Side-chain substitutions in a nanobody designed against a plasmid stabilization system protein

The target was a plasmid stabilization system protein from Planctomycetota, or possibly one domain of it.

Target sequence: MNYQVRVLAKARRDLESILRYIALKSPAGAARLLGRFQAEMKRLEREPYASAVAPEADEVGEEVRHALFRTRAGRTYRAIFVIVGEEVRILRVRGSGQPPVRDWELKE

Starting nanobody, numbered sequentially along the chain: QVQLQESGGGLVQPGGSLRLSCAASGLTISDYYASWYRQAPGKERELVATTGPNGGTTQYADSVKGRFTISRDNAKNTVSLQMNSLKPEDTAVYYCNLFSIRRLRIDQYWGQGTQVTVSS

The two are predicted to dock like this:
């Protein structure tokens, strides 16, 4: 069974902000990270439940999961998502050192 | 076809000034981050200065703050780097770079470089 992965506007903006910051120091690094994100989105099409429940789930009271992605020498990033029917909705993207996403940041 | 052409490099004495220019053709620079990078022999290419589409994200390497000024002219489709109080350590090939990311796509272009030499 394949899921439809949908990257929501807030998640897209989160990732693009991260990529712009990295690109100022390493354009190649930004391209590599984007490639890793895209590969992880492909995995979520097949195996979204293989991703662990995210720490945010406790506060939100919902089964929020996170998919991890990184470059070999870079930081780990988290794509925070929910599964709704046959759809995987990517809500936000965070770096490993950023504060947990709050309940109101996951709306929409 | 997109092309970036740098100009304005040359030989200058320490304490002198140069103004680099980057002319873009085949695209409109207004939506791009515009940057100058430099590479000295045997060293990695490093960011010197960058400016965002609206000028609001202008940043400089610590080694050039207060001495260099990046500017853009969207009407002329050019990016410039004013370099004052030049030091021998500023000797390098300087490259113009345009970068944007939209809808999770990356567009990036490089010029061929212009030599700056600061020598007594």
């Amino acid at each position: 069974m394949n899921y439809q992965v949908r990257v929501l506007a807030k998640a897209r903006r989160d990732l693009e902000s991260i990529l712009r910051y990295i690109a100022l120091k390493s354009p190649a690094g930004a391209a590599r990270l984007l490639g890793r994100f895209q590969a992880e989105m492909k995995r979520l099409e097949r195996e979204p439940y293989a991703s662990a429940v995210a720490p945010e789930a406790d506060e939100v009271g919902e089964e929020v999961r996170h998919a991890l992605f990184r470059t070999r020498a870079g930081r780990t990033y988290r794509a925070i998502f929910v599964i709704v029917g046959e759809e995987v909705r990517i809500l936000r993207v965070r770096g490993s050192g950023q504060p947990p996403v709050r309940d109101w940041e996951l709306k929409e | 076809q997109v092309q970036l052409q740098e100009s304005g490099g040359g030989l200058v004495q320490p304490g002198g000034s140069l103004r680099l220019s980057c002319a873009a053709s085949g695209l409109t620079i207004s939506d791009y981050y515009a940057s100058w990078y430099r590479q000295a022999p045997g060293k990695e290419r490093e960011l010197v200065a960058t400016t965002g589409p609206n000028g609001g994200t202008t940043q400089y390497a610590d080694s050039v703050k207060g001495r260099f000024t990046i500017s853009r002219d969207n009407a002329k489709n050019t990016v410039s780097l004013q370099m004052n109080s030049l030091k021998p350590e500023d000797t390098a090939v300087y490259y113009c770079n345009l970068f944007s990311i939209r809808r999770l796509r990356i567009d990036q272009y490089w010029g061929q470089g212009t030599q700056v030499t600061v020598s007594s």

All structures and binding outcomes described here were predicted by computer, and none was measured.

The first mutant combined Y33F in CDR1 with R102P and R103F in CDR3, and it looked in the prediction like a far worse binder than the starting design, which served as the template. In the template, the binder's Y33 lay against target R20, R102 grazed target E16, and R103 formed a backbone hydrogen bond with E16. The mutant could not be placed reliably on the target. Proline restricts the backbone and lacks an amide hydrogen, so it may have disturbed the neighbouring hydrogen bond, but the three mutations were not separated.

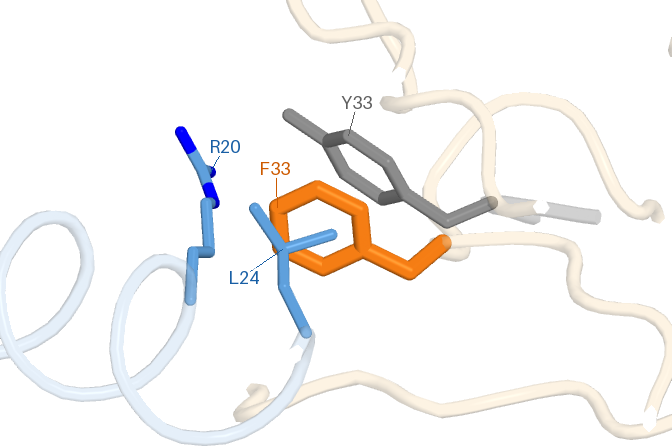
Y33F near target R20 and L24, with the old side chain in gray, the new one in orange and target residues in blue. In every panel, a dashed line is a polar contact in that particular model; the discussion ignores those that don't recur across predictions.

What F99D, I101Y and Q108I did together in CDR3 was to reduce predicted binding sharply. The template's F99 had rested on target A23 and its Q108 on target P27, while I101 fitted against target E16, L19 and R20 and made a backbone hydrogen bond to R20. No dependable complex was obtained. A charge beside the nonpolar A23 and a bulky ring in place of isoleucine were both plausible causes.

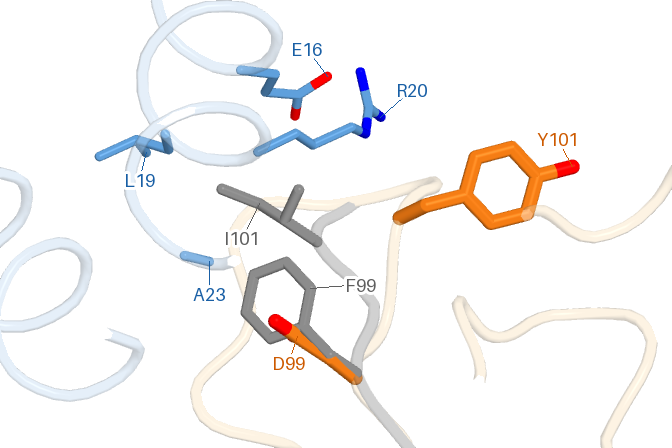
I101Y and F99D laid onto the template's pose, with target E16, L19, R20 and A23.

Predicted affinity improved with G55S in CDR2 and F99W and R103Y in CDR3. The binder's W99 kept the contact with target A23 and also reached P27. Y103 preserved the backbone hydrogen bond to target E16 and added packing against target R12, whereas position 55 made no persistent contact as either glycine or serine. The broader indole probably covered more nonpolar surface, and tyrosine removed a positive charge from the vicinity of R12, although neither effect was isolated. All three mutations were carried into the new template.

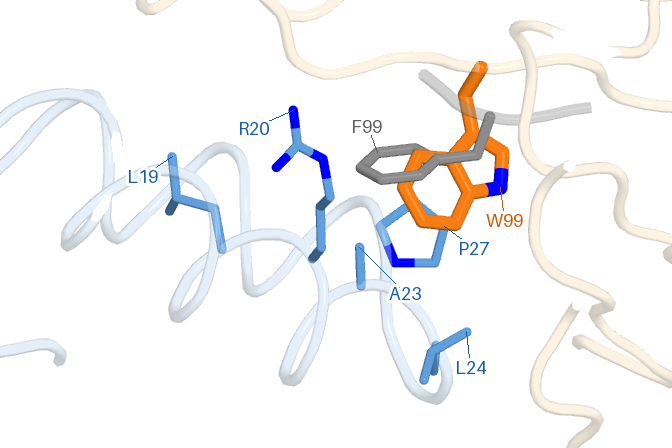
F99W with target L19, R20, A23, L24 and P27.

The T50R mutant, altered in CDR2, looked like a worse binder than the template in the model. Both threonine and arginine lay against target L24 and hydrogen-bonded to its backbone, so the contacts did not explain the decline. A long, charged side chain may simply have been harder to accommodate beside a leucine. T50 was retained.

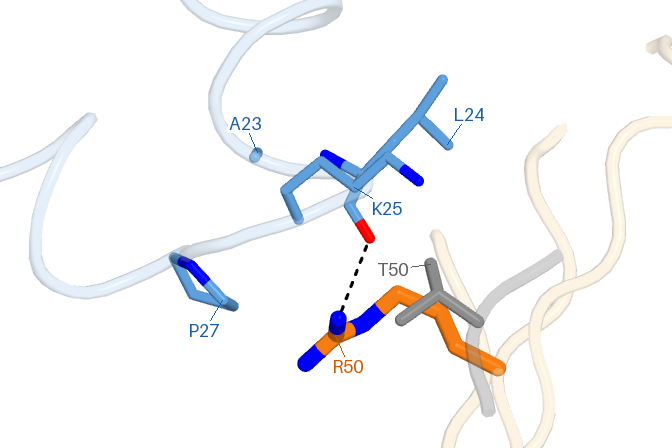
T50R with target A23, L24, K25 and P27.

The effect of Y103V in CDR3 was a large reduction in predicted binding. The template's tyrosine had lain against target R12 while its backbone bonded to E16, and with valine the position of the nanobody became uncertain. Because arginine had also supported that hydrogen bond, a ring was evidently not essential. Valine, being short and branched next to the backbone, may have both fallen short of R12 and altered the local loop conformation.

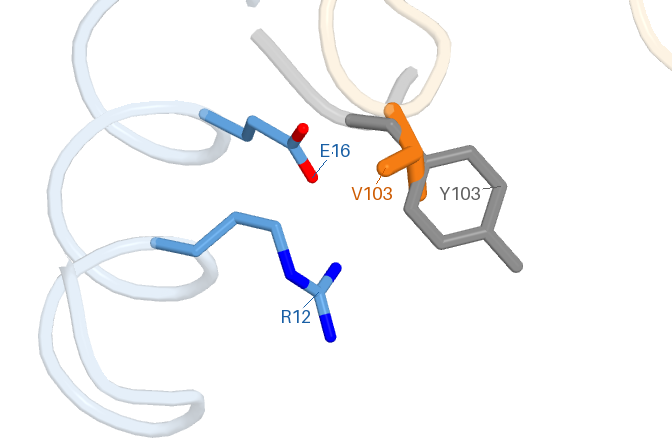
Y103V laid onto the template's pose, with target R12 and E16.

Modelled affinity was severely compromised for the mutant carrying T57Y in CDR2 with I101V and I106R in CDR3. In the template, T57 only brushed target L24, I101 sat against target E16, L19 and R20, and I106 covered target A30, A31 and L34. The mutant had no trustworthy binding orientation. The last of these patches is entirely nonpolar, which made arginine at binder position 106 a likely liability, though the other mutations could have contributed.

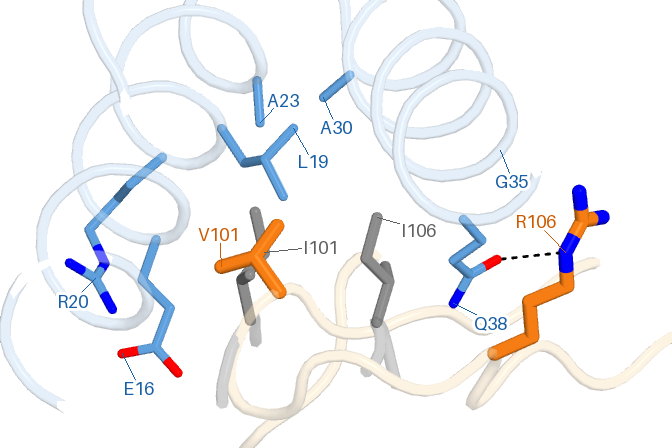
I101V and I106R with target E16, L19, R20, A23, A30, G35 and Q38.

The I101V, R102K and L104I mutant, changed only in CDR3, appeared in the model to be a much worse binder than the template. The binder's V101 still touched target L19 and R20 but lost the packing on E16 and the backbone hydrogen bond to R20. L104 had nestled against target R12, L15 and E16, with a backbone hydrogen bond to E16, whereas I104 merely skimmed target L34 and Q38. K102 remained peripheral, near target E16 and L34, and the binder's T50 lost its packing on target L24. These chemically conservative mutations seemed collectively to have displaced the loop, suggesting that side-chain shape mattered here as well as hydrophobicity.

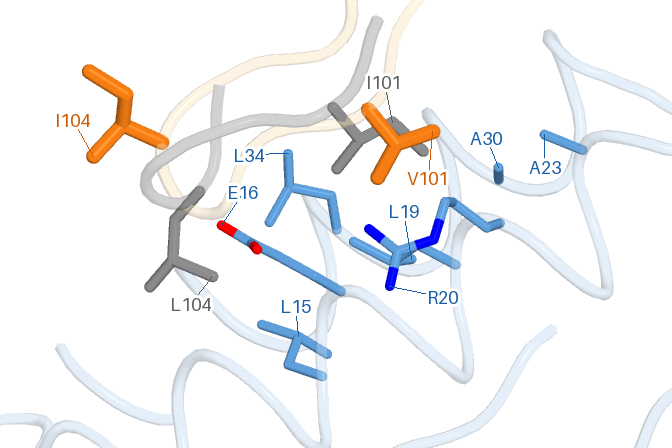
L104I and I101V with target L15, E16, L19, R20, A23, A30 and L34.

Together, the CDR3 mutations W99E, Y103W and R105G greatly reduced computed binding. The template's W99 had covered target A23 and P27, Y103 had engaged target R12 and E16, and R105 had lightly touched target L34. No reliable complex emerged. As with the earlier aspartate, an acid at position 99 seemed ill suited to a nonpolar surface, but the larger ring at 103 or the flexibility of glycine might also have been responsible.

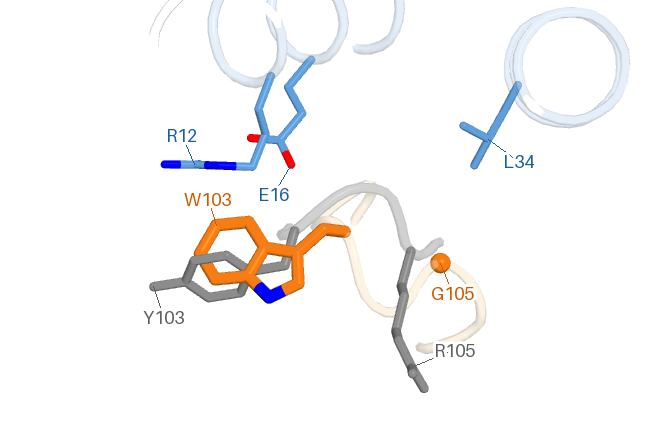
Y103W and R105G laid onto the template's pose, with target R12, E16 and L34.

Predicted affinity fell steeply with Y33R in CDR1. The template's tyrosine had contacted target R20 and L24, and the mutant could not be positioned with any certainty. Arginine would bring a positive charge close to another arginine and a leucine, so repulsion and the cost of burying that charge were reasonable explanations.

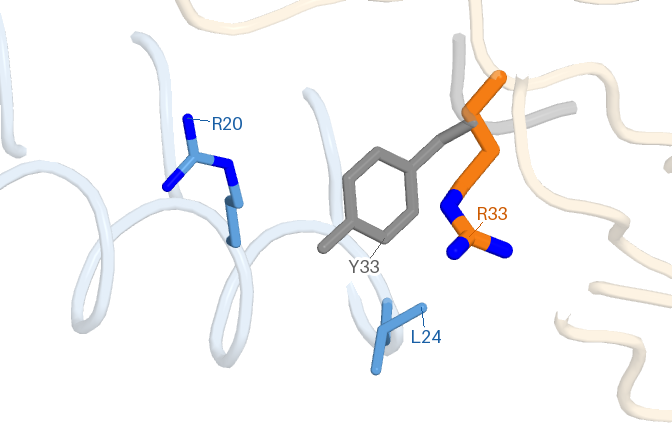
Y33R with target R20 and L24.

The mutant combining Y33F in CDR1 with I101V and Y103F in CDR3 looked like a far worse binder than the template in the prediction. The binder's F33 kept its contacts with target R20 and L24. V101 retained target E16, L19 and the backbone hydrogen bond to R20 but no longer packed against R20, while F103 kept the backbone bond to target E16 and lost R12. Each mutation removed only a hydroxyl or methyl group. The decline may have reflected looser packing on the two target arginines, though no single mutation could be blamed.

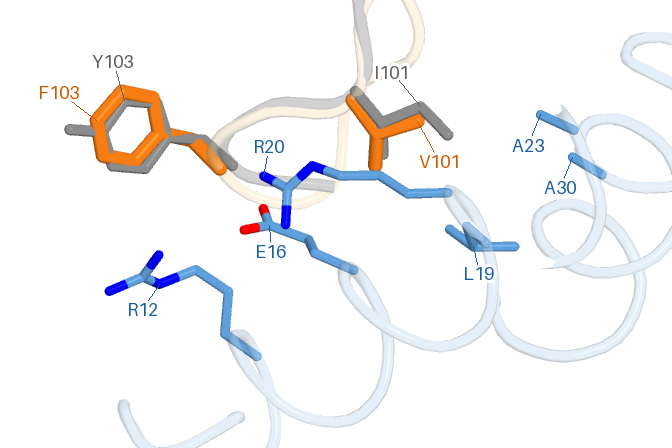
I101V and Y103F with target R12, E16, L19, R20, A23 and A30.

What W99Y, L104M and I106W did in CDR3 was to lower predicted binding markedly. They replaced the binder residues that met target A23 and P27, target R12, L15 and E16, and target A30, A31 and L34, respectively, and the resulting complex was too uncertain to interpret. No charge had been introduced, so a mismatch of shape was plausible, for example a tryptophan crowding the space that isoleucine had filled.

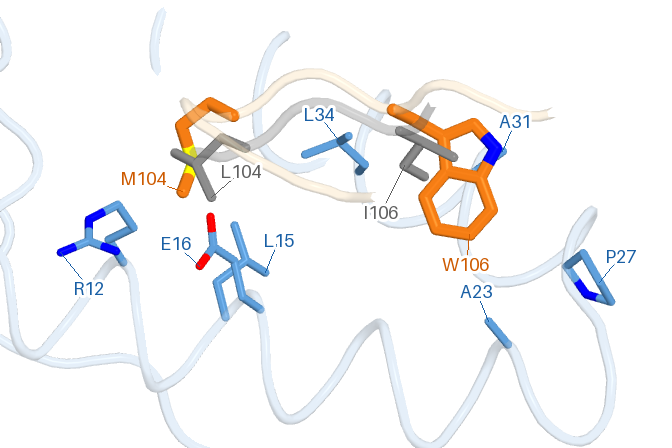
L104M and I106W with target R12, L15, E16, A23, P27, A31 and L34.

Computed affinity was badly compromised by I101Y alone. The template's isoleucine, in the middle of CDR3, had both packed against target E16, L19 and R20 and bonded to R20 through its backbone, and the mutant yielded no credible arrangement on the target. The ring was probably too large for this site. Since every mutant containing the smaller valine had also fared poorly, albeit alongside other mutations, the position appeared to require a close fit.

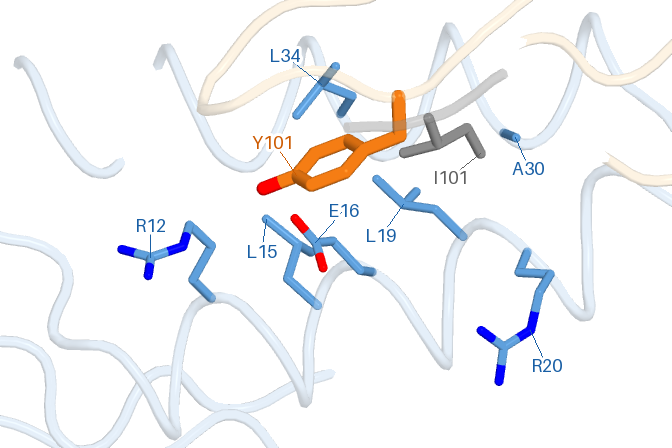
I101Y with target R12, L15, E16, L19, R20, A30 and L34.

The Y33V mutant, altered in CDR1, looked in the model like a better binder than the template. Valine gave up the tyrosine's contact with target R20 and kept that with L24, while the binder's W99 gained packing against target L19 and A30. A small nonpolar residue at 33 may have allowed the tryptophan to settle more fully onto the target, which the bulkier tyrosine, phenylalanine and arginine would not. Y33V was carried into the template.

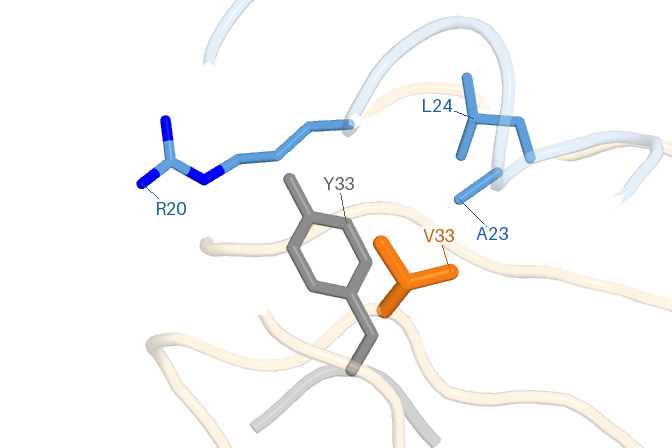
Y33V with target R20, A23 and L24.

The combined effect of T57I and Q59Y in CDR2 and W99I in CDR3 was a large drop in predicted binding. The CDR2 positions kept their target partners, L24 for residue 57 and L24 and K25 for residue 59. By contrast, W99 had spanned target L19, R20, A23, P27 and A30, of which I99 reached only P27. The binder's L104 also shifted, losing its packing on target E16 and touching V7. Loss of the broad indole surface was the most evident explanation, although it was not tested alone.

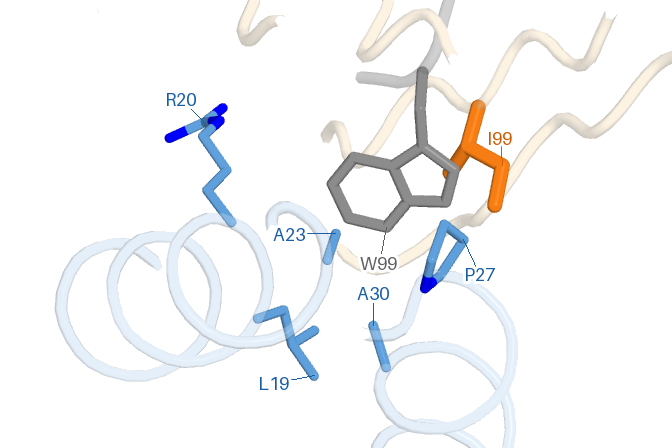
W99I with target L19, R20, A23, P27 and A30.

Predicted affinity was essentially unaltered by R102K in CDR3. Arginine and lysine each made only marginal contact with target E16, and the positive charge was conserved. This suggested that the earlier decline with I101V, R102K and L104I arose mainly from the other mutations, though the template had since changed. R102 was retained.

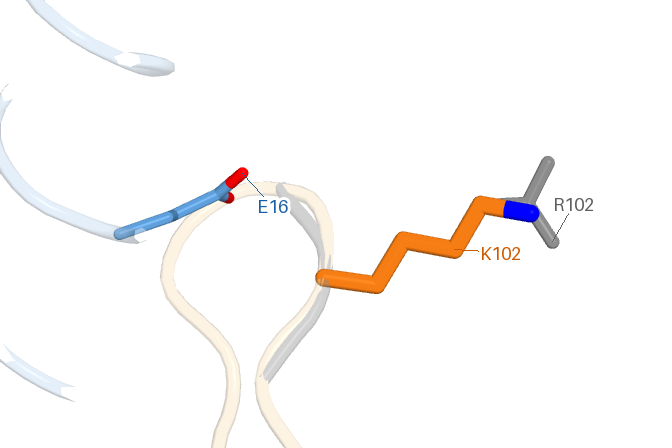
R102K with target E16.

The S35Y mutant, altered in CDR1, was predicted to be a better binder than the template. The binder's serine had made no lasting contact, whereas tyrosine packed against target A23 and P27 and hydrogen-bonded to the backbone of A23. Its length apparently bridged a gap, with the ring meeting nonpolar surface and the hydroxyl probably supplying the bond. The mutation was kept.

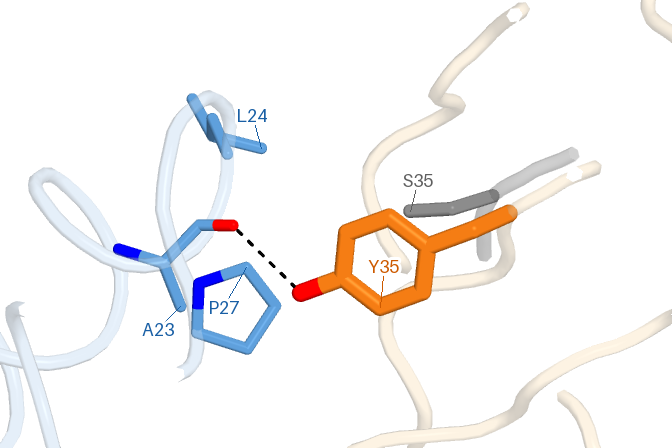
S35Y with target A23, L24 and P27.

The best design overall therefore carried Y33V, S35Y, G55S, F99W and R103Y. It was predicted to bind far better than the starting nanobody, and its interface was modelled with confidence.

Final sequence: QVQLQESGGGLVQPGGSLRLSCAASGLTISDYVAYWYRQAPGKERELVATTGPNSGTTQYADSVKGRFTISRDNAKNTVSLQMNSLKPEDTAVYYCNLWSIRYLRIDQYWGQGTQVTVSS

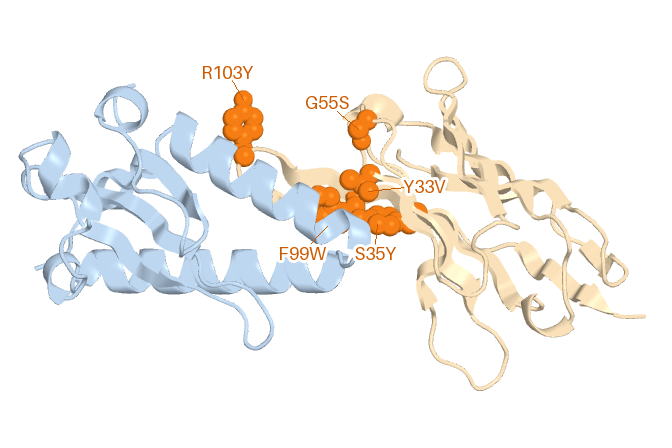
The final complex, with the target in pale blue, the binder in pale orange and side chains that differ from the start as orange spheres.

Overall, the predictions favored a binder that laid closely fitting, uncharged side chains along the target's helices. CDR3 carried most of the interface, with a broad tryptophan at 99 over target L19, R20, A23, P27 and A30, isoleucine at 101 against E16, L19 and R20, tyrosine at 103 against R12, leucine at 104 against R12, L15 and E16, and isoleucine at 106 against A31 and L34. Backbone hydrogen bonds from binder positions 101, 103 and 104 to target R20 and E16 accompanied this packing. Outside CDR3, the predictions favored a small nonpolar residue at 33, a tyrosine at 35 reaching target A23 and P27, and threonine at 50 on target L24, while the binder's L47 and Q59 lay against target K25. Position 102 tolerated either arginine or lysine. The predictions disfavored arginine at 33 or 50, tyrosine at 101 and valine at 103. Less certainly, because the evidence came from combined mutations, they also argued against charge at 99 or 106, a smaller side chain at 99 or 101, and changes of shape at 104 or 106.